The target is YhcF, a GntR-family DNA-binding transcriptional regulator from Bacteroidota; the sequence used may be a single domain. Its binding site is a mostly helical surface, joined by an N-terminal loop.

Target sequence: MEFNNTHSIYLQIAEYVCDQIQLKQWLPGEKVLSVRELAVKLEVNPNTVMRSYEYLQSQQIIYTKRGLGYFVAEDAVQRVTEARKEHFLQEELPQFFRKIYLLNIELDELKDRFDTFKSNM

Starting 90-residue minibinder: SMLYFHIMLASALADAPADEQNEAIDLGLEYQRTGTEAALDRLEARVREVLRDNGNPQADEIARRVRAVAERALREQRAEQRRRRFGLGR

Folding the sequences together gives this model.
């Protein structure tokens, strides 16, 4: 992954982990890459990964088993999805609605375009 | 949810330098951990300051929203913890 160096690297790592969980690349109950392994994979300082994992643990997305490492929480997909949905609906959707309102784009056109998008997935 | 609060906080400061963004996130984590009015005051004040310093004309409004979302998120987290400790709520 590529990082935006003007933004927090540890938050970008946390977003990467949440992406892997939502995409079902990291499964609930599964052991995740260790701090060192992820640091090597992403080419970042291990301390930055540690901070990302501490953040994710504080949000109950991952948990630790003593001596065994970090694991994906059983409800992690639900927690990530719900939080990201709430953020989208509260922070992004109003700006999108404002734009389409000013452009006179009808909801029926959006539905048709979304249906086409879904059929190509 | 508490994760939504942290996502919203990070998003609100997305244009700020990384060190200021990280500091604000740490204050949010401190509030999550302690639940104190003092921690909430520090979070709100620092968010306002960072946004003003980076030229955001809605700094006051955003800081108040951050405070409100933080309070709601902690209330929800505490209710969830209470249900887990004493069994499901009614």
């Amino acid at each position: 992954m590529e990082f935006n160096n003007t933004h927090s690297i540890y938050l970008q790592i946390a977003e990467y982990v949440c992406d892997q969980i939502q995409l079902k690349q990291w499964l609930p109950g599964e052991k995740v890459l260790s701090v060192r392994e992820l640091a090597v994979k992403l080419e970042v300082n291990p301390n930055t990964v540690m901070r990302s994992y501490e953040y994710l643990q504080s949000q109950q997305i991952i948990y630790t088993k003593r001596g065994l490492g970090y694991f994906v929480a059983e409800d992690a997909v639900q927690r990530v999805t719900e939080a990201r949905k709430e953020h989208f609906l509260q922070e992004e959707l109003p700006q999108f609605f404002r734009k389409i309102y000013l452009l006179n784009i009808e909801l029926d056109e959006l539905k048709d375009r979304f249906d086409t998008f879904k059929s190509n997935m | 949810s508490m994760l939504y609060f942290h996502i919203m906080l990070a998003s609100a400061l997305a244009d700020a330098p990384a060190d200021e963004q990280n500091e604000a996130i740490d204050l949010g984590l401190e509030y999550q951990r302690t639940g104190t009015e003092a921690a909430l005051d520090r979070l709100e004040a620092r968010v306002r300051e960072v946004l003003r310093d980076n030229g955001n004309p809605q700094a006051d409004e955003i800081a108040r929203r951050v405070r409100a979302v933080a309070e709601r998120a902690l209330r929800e987290q505490r209710a969830e913890q209470r249900r887990r400790r004493f069994g499901l709520g009614r």

Binder helix 1 lies against target Y55, Q59, I61 and the helical stretch from V80 to E91. Helix 2 meets the target's N-terminal segment and its R51–Q59 face, while helix 4 supplies salt bridges. All structures and binding effects here come from computation, not experiment. Each variant is made from, and compared with, the best design so far, called the reference.

## Variant 1: L3D

Put simply, L3D is predicted to make this binder stick far less tightly. Binder L3, in helix 1, nestles among target Q59, I61, V80 and A83, and its backbone hydrogen-bonds to Q59. With aspartate, no reliable complex emerges, probably because burying a charge in this largely nonpolar patch is costly.

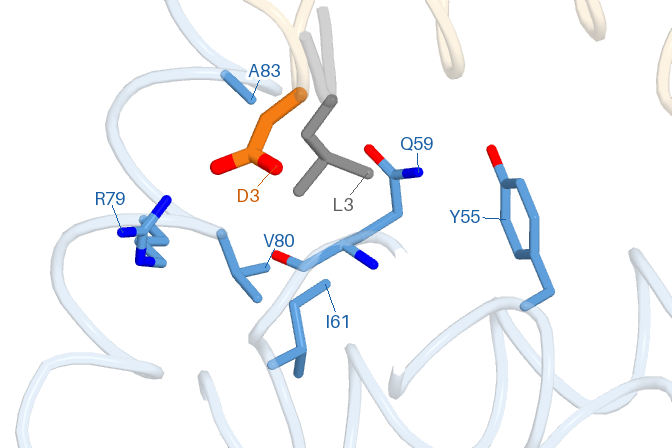
L3D near target Q59, I61, V80 and A83, with the old side chain gray, the new one orange and target residues blue. The close-ups each come from a single predicted structure, whose polar contacts are dashed; the text goes by what most predictions agree on, which may be fewer bonds.

## Variant 2: L3W+H6N+R72Y

Against the target, L3W+H6N+R72Y performs far worse than the reference in the model, and its placement is uncertain. Tryptophan may be too large for the space around binder L3. Asparagine removes the H6 ring that rests on target Y55 and Q59, and tyrosine cannot reproduce the R72 salt bridge to target E86. Any of these could contribute.

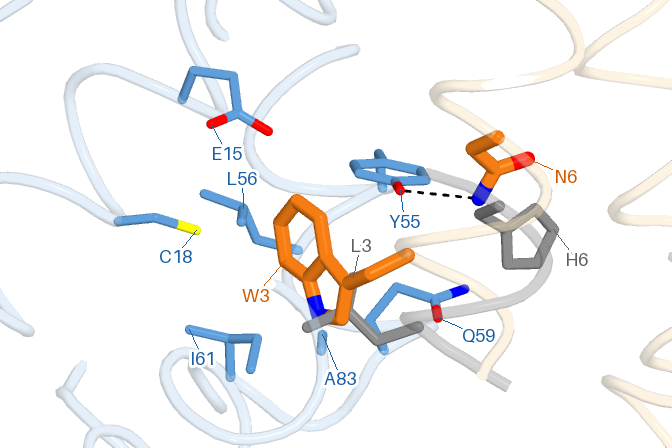
L3W and H6N, with target residues including Y55, Q59, I61 and A83.

## Variant 3: S1D+I7M+E80Y

Our model suggests that S1D+I7M+E80Y has little effect on recognition of the target. Binder M7 retains contact with target A83 and H87 and adds R84. However, D1 places a negative charge near target E86, Y80 gives up the salt bridge to target R79, and binder L3 loses target V80. Gains and losses may cancel, or all may be small. The reference is unchanged.

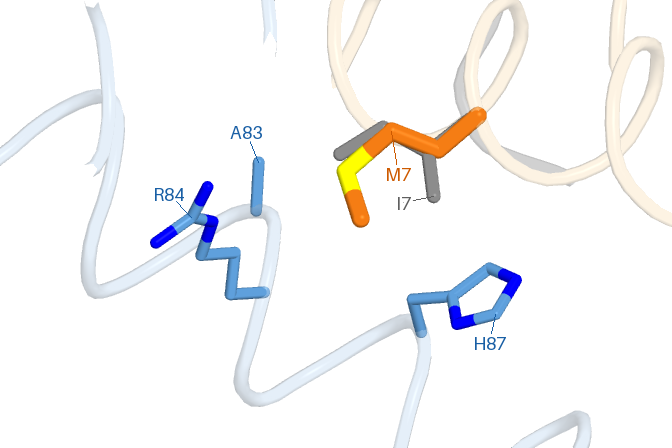
I7M beside target A83, R84 and H87.

## Variant 4: M8L+A18R+N22D

The M8L+A18R+N22D variant is predicted to bind less avidly than the reference. Binder L8 still touches target E91, and R18 reaches target S8 as well as H7. D22 keeps the hydrogen bond to target S8 but leaves Y10, while binder Q21 loses target L11. Looser packing along helix 2 may explain the decline, though no single mutation can be blamed.

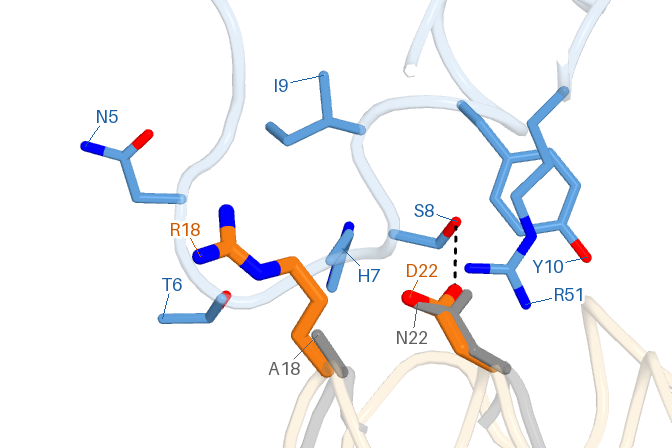
A18R and N22D, with target residues including H7, S8, Y10 and R51.

## Variant 5: A18L+N22M

In short, A18L+N22M is expected to make the binder hold the target much less tightly. In the reference, binder A18 sits against target H7, and N22 hydrogen-bonds to target S8 while touching Y10. The variant cannot be placed with confidence. Methionine lacks the hydrogen-bonding amide, and two larger nonpolar side chains may fit poorly against this polar loop.

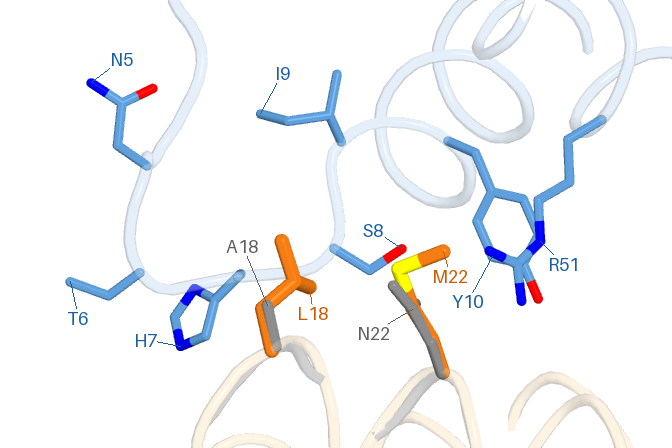
A18L and N22M laid onto the earlier design's pose, near target H7, S8, Y10 and R51.

## Variant 6: H6F

Against the target, H6F is computed to perform better than the reference. Binder H6, in helix 1, contacts target Y55 and Q59 and hydrogen-bonds to the latter. Phenylalanine keeps both contacts without the bond, suggesting that a nonpolar ring suits the neighbouring tyrosine. Elsewhere, binder N22 gains contact with target R51, while binder S11 and Q21 lose target H87 and L11, respectively. H6F is carried forward.

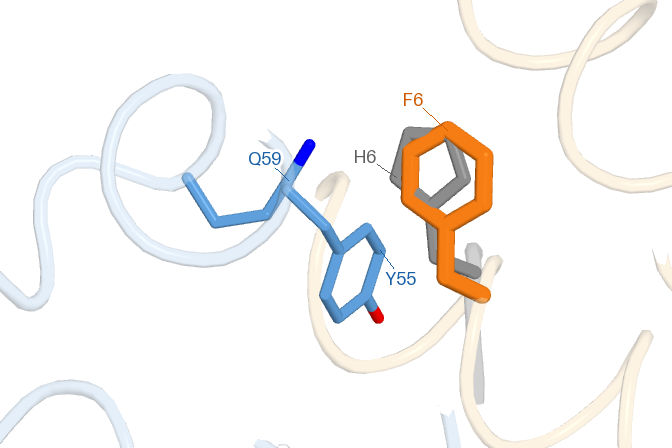
H6F beside target Y55 and Q59.

## Variant 7: I25R

Our model suggests that I25R severely hinders recognition of the target. In the reference, binder I25 projects from helix 2 onto target L11 and Y55. Arginine yields no dependable bound structure, plausibly because its charged end would have to shed water against these hydrophobic side chains.

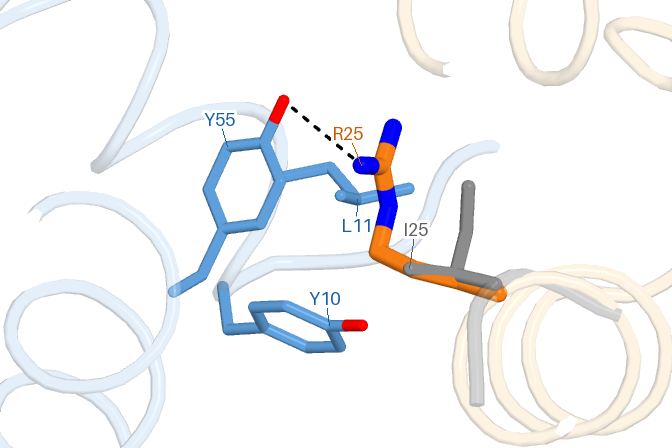
I25R near target Y10, L11 and Y55.

## Variant 8: A12K+A14E+N22D

The A12K+A14E+N22D variant is predicted to bind more avidly than the reference. Binder A12 has no stable partner, whereas K12 forms a salt bridge with target E91. In the binder loop, E14 preserves the backbone hydrogen bond to target H7. D22 retains target S8, Y10 and R51, now making a salt bridge with R51, and binder Q21 gains a hydrogen bond to the target T6 backbone. The new charge pairs plausibly help, but their contributions cannot be separated. All three mutations enter the reference.

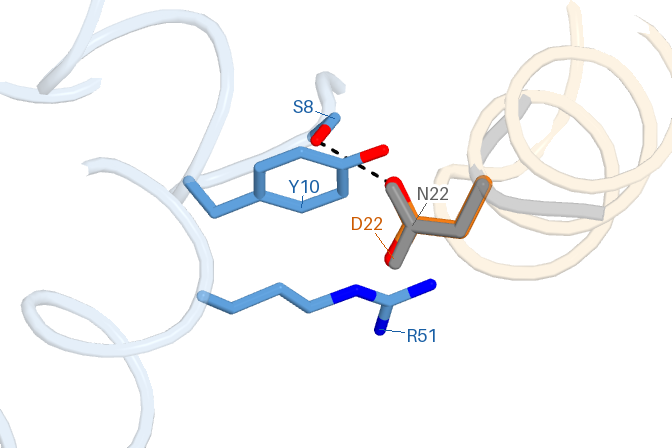
N22D with target S8, Y10 and R51.

## Variant 9: Y4I+Q32M

Put simply, Y4I+Q32M is predicted to loosen binding greatly, leaving no well-defined complex. Binder Y4 spreads across target A83, E86, H87 and Q90 and hydrogen-bonds to E91. Binder Q32, in helix 2, hydrogen-bonds to target Q59 and the S58 backbone. Both replacements remove the polar groups involved, and isoleucine also lacks the broad ring, so either could be responsible.

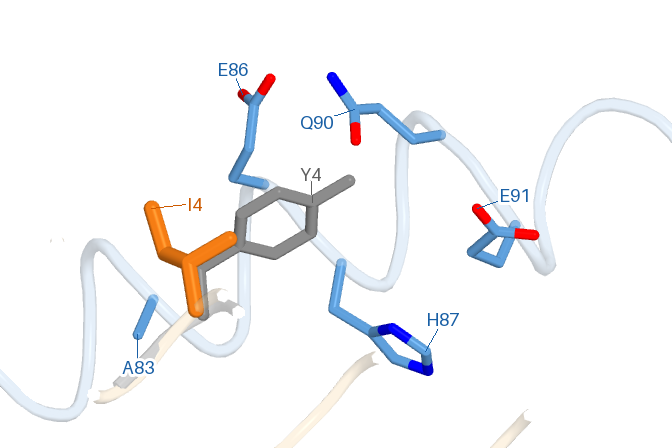
Y4I near target A83, E86, H87, Q90 and E91.

## Variant 10: I7L+I25F

In the model, I7L+I25F performs on par with the reference. Binder L7 meets the same target residues as isoleucine: A83, R84 and H87. F25 touches target L11 and Y55, where I25 in this reference reaches only L11. Binder S11 regains its hydrogen bond to target H87, but Q21 loses its bonds to the target T6 and S8 backbones, perhaps offsetting the gains. Neither mutation is kept.

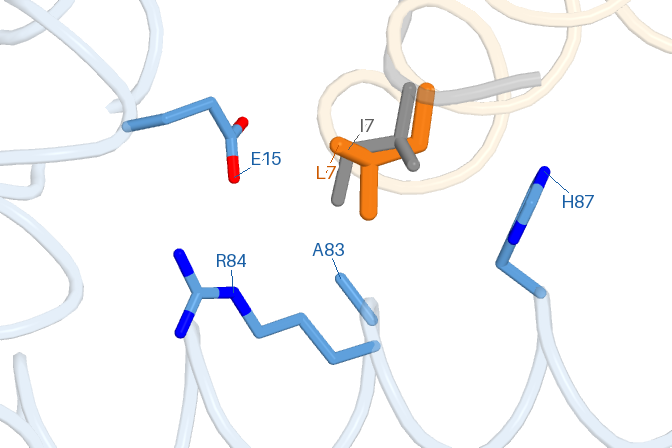
I7L with target E15, A83, R84 and H87.

## Variant 11: D22N+I25M

Our model suggests that D22N+I25M enhances recognition of the target. Restoring binder N22 sacrifices the salt bridge but preserves contact with target S8, Y10 and R51. M25 extends from target L11 to Y55, and binder Q21 recovers target L11 while losing its bond to T6. Flexible methionine may fit this hydrophobic patch especially well, although the reversion could also contribute. This variant becomes the reference.

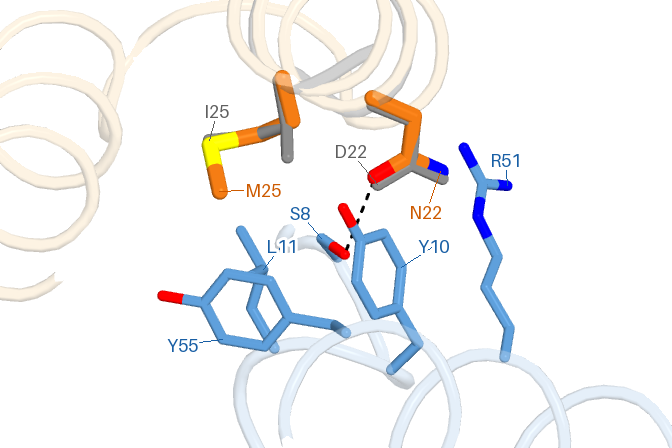
D22N and I25M with target S8, Y10, L11, R51 and Y55.

## Variant 12: A16T

The A16T variant is expected to bind about as well as the reference. This binder loop position only grazes target T6 with either side chain, so the added hydroxyl and methyl groups apparently find little to engage. Alanine is retained.

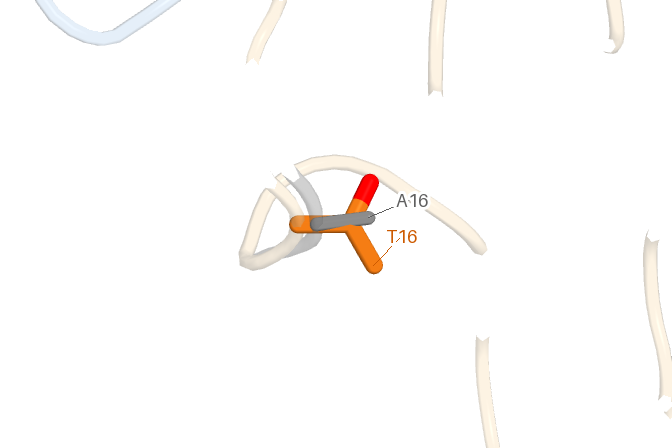
A16T, with no target residue close enough to be drawn.

## Variant 13: L3A+M25K+E80I

In plain terms, L3A+M25K+E80I is expected to make the binder stick much less tightly, and the modelled pose changes. Binder A3 loses the target Q59, I61, V80 and A83 patch and merely brushes target Y16. K25 no longer holds target L11 or Y55, and I80 loses a marginal contact with target R79. Shrinking one hydrophobic anchor and charging another probably accounts for most of the loss.

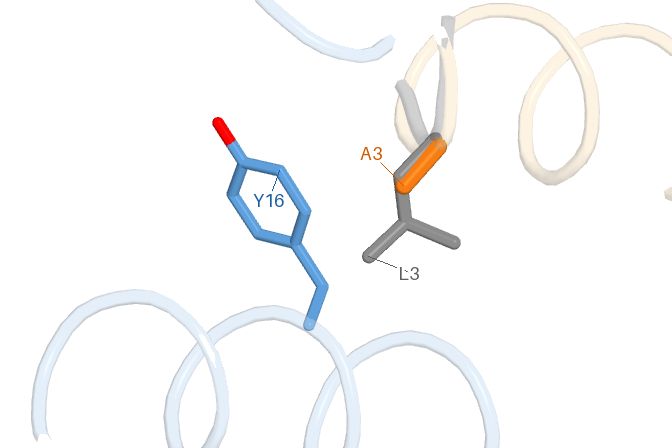
L3A near target Y16, with the old binder laid onto the new pose.

## Variant 14: M8L

Against the target, M8L is computed to perform on par with the reference. Leucine at this helix 1 position keeps contact with target E91 and adds H87, while binder Y4 loses target Q90 and its hydrogen bond to E91. The exchange appears roughly even, and M8 stays.

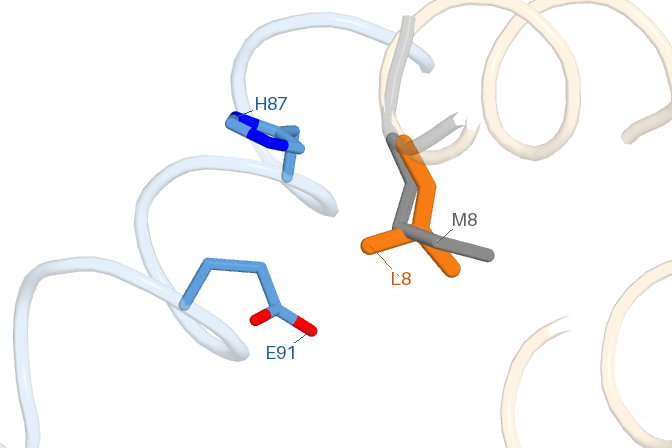
M8L beside target H87 and E91.

## Variant 15: Y4Q+Q32S

Our model suggests that Y4Q+Q32S strongly hinders recognition. Binder Q4 still touches target A83, E86 and H87, but hydrogen-bonds to Q90 instead of E91. S32 loses the bond to target Q59, presumably being too short. Polar replacements thus fare poorly, as the nonpolar ones do in variant 9, suggesting a need for the tyrosine ring, the reach of the glutamine amide, or both.

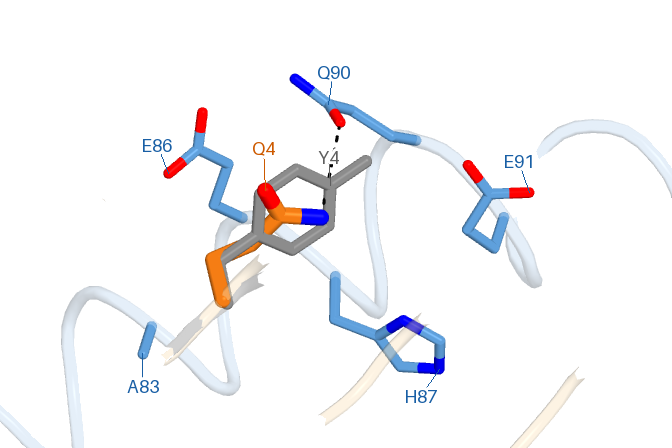
Y4Q with target A83, E86, H87, Q90 and E91.

## Variant 16: E80Q

The E80Q variant is predicted to bind about as avidly as the reference. Binder E80, in helix 4, has only a glancing contact with target R79 in this background, and glutamine has no stable partner. The charge seems dispensable here, and the mutation is not adopted.

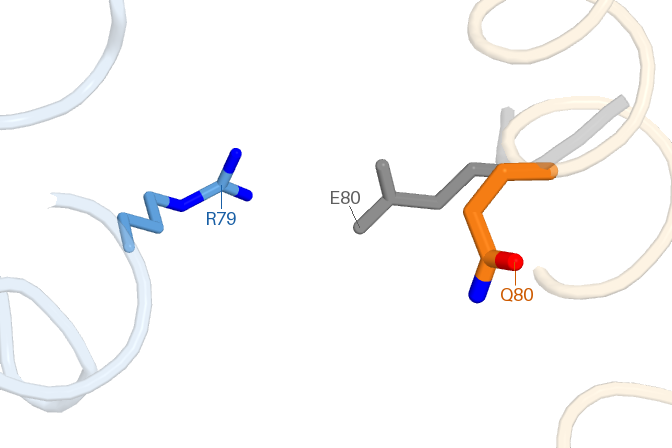
E80Q near target R79.

## Variant 17: Q21R+R65M

Put simply, Q21R+R65M makes the modelled binder stick less tightly. Binder Q21 contacts target L11 and hydrogen-bonds to the S8 backbone; arginine instead bonds to target S8 and the T6 backbone and rests on H7. M65 loses the helix 4 salt bridge to target E91. Binder Y4 and M8 also release E91, and Y4 loses target Q90. Disruption around E91 is a plausible cause, though R21 may share responsibility.

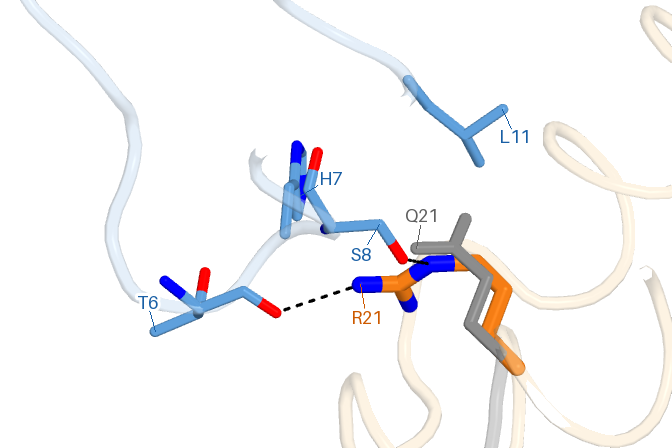
Q21R with target T6, H7, S8 and L11.

## Variant 18: M2F+I7R+M8L

Against the target, M2F+I7R+M8L is predicted to perform worse than the reference. Binder position 2 only skims target Q59 before and after, and L8 retains target E91. R7 gains a salt bridge to target E15, but loses A83 and brings its positive charge close to target R84. Because M8L alone is neutral and position 2 is peripheral, I7R is the likeliest cause.

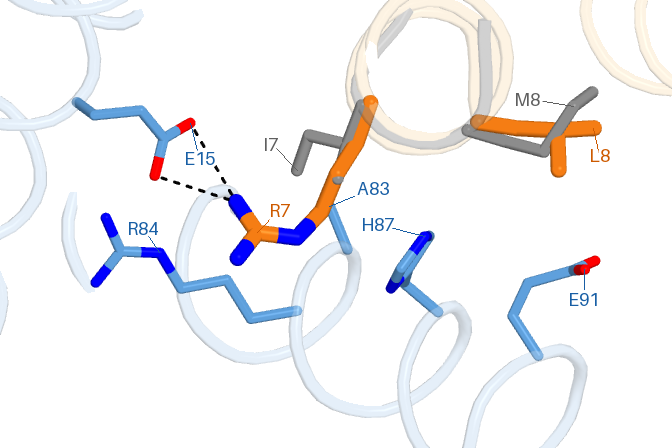
I7R and M8L with target E15, A83, R84, H87 and E91.

## Final design and target preferences

The best design is variant 11, which differs from the start by H6F+A12K+A14E+I25M and is predicted to bind far better, with a confidently modelled interface.

Final sequence: SMLYFFIMLASKLEDAPADEQNEAMDLGLEYQRTGTEAALDRLEARVREVLRDNGNPQADEIARRVRAVAERALREQRAEQRRRRFGLGR

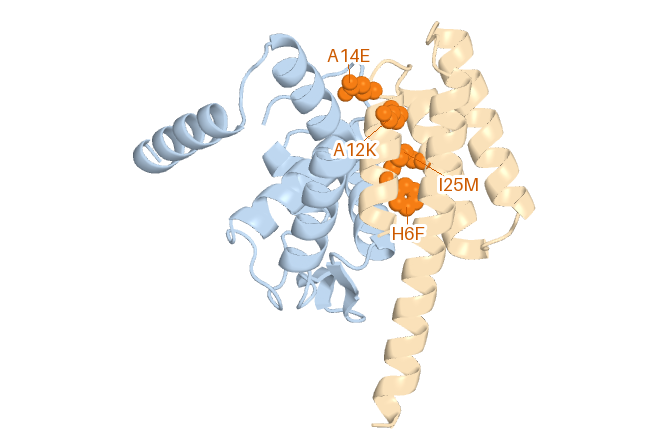
The final complex, with the target pale blue, the binder pale orange and side chains that differ from the start as orange spheres.

The predictions favor a hydrophobic centre on binder helices 1 and 2. This means leucine at position 3 against target I61, V80 and A83, a nonpolar residue at 7 against target A83, R84 and H87, and phenylalanine at 6 and methionine at 25 around target Y55. Among the retained mutations, only H6F shows its benefit in isolation.

Around that centre, they favor binder Y4 along the target A83–E91 stretch, Q32 at target Q59, and Q21 with asparagine or aspartate at 22 beside target S8. Complementary charges complete the interface, with binder K12 and R65 facing target E91 and binder D26, which is never varied, facing target R51. Binder positions 8, 16 and 80 tolerate the modest single mutations tried.

The predictions argue most directly against charge at binder positions 3 and 25. Combined mutations also caution against resizing L3, placing arginine at 7, replacing Y4 and Q32 together, exchanging Q21 and R65 for arginine and methionine, or presenting larger nonpolar side chains at 18 and 22 to the target's N-terminal loop.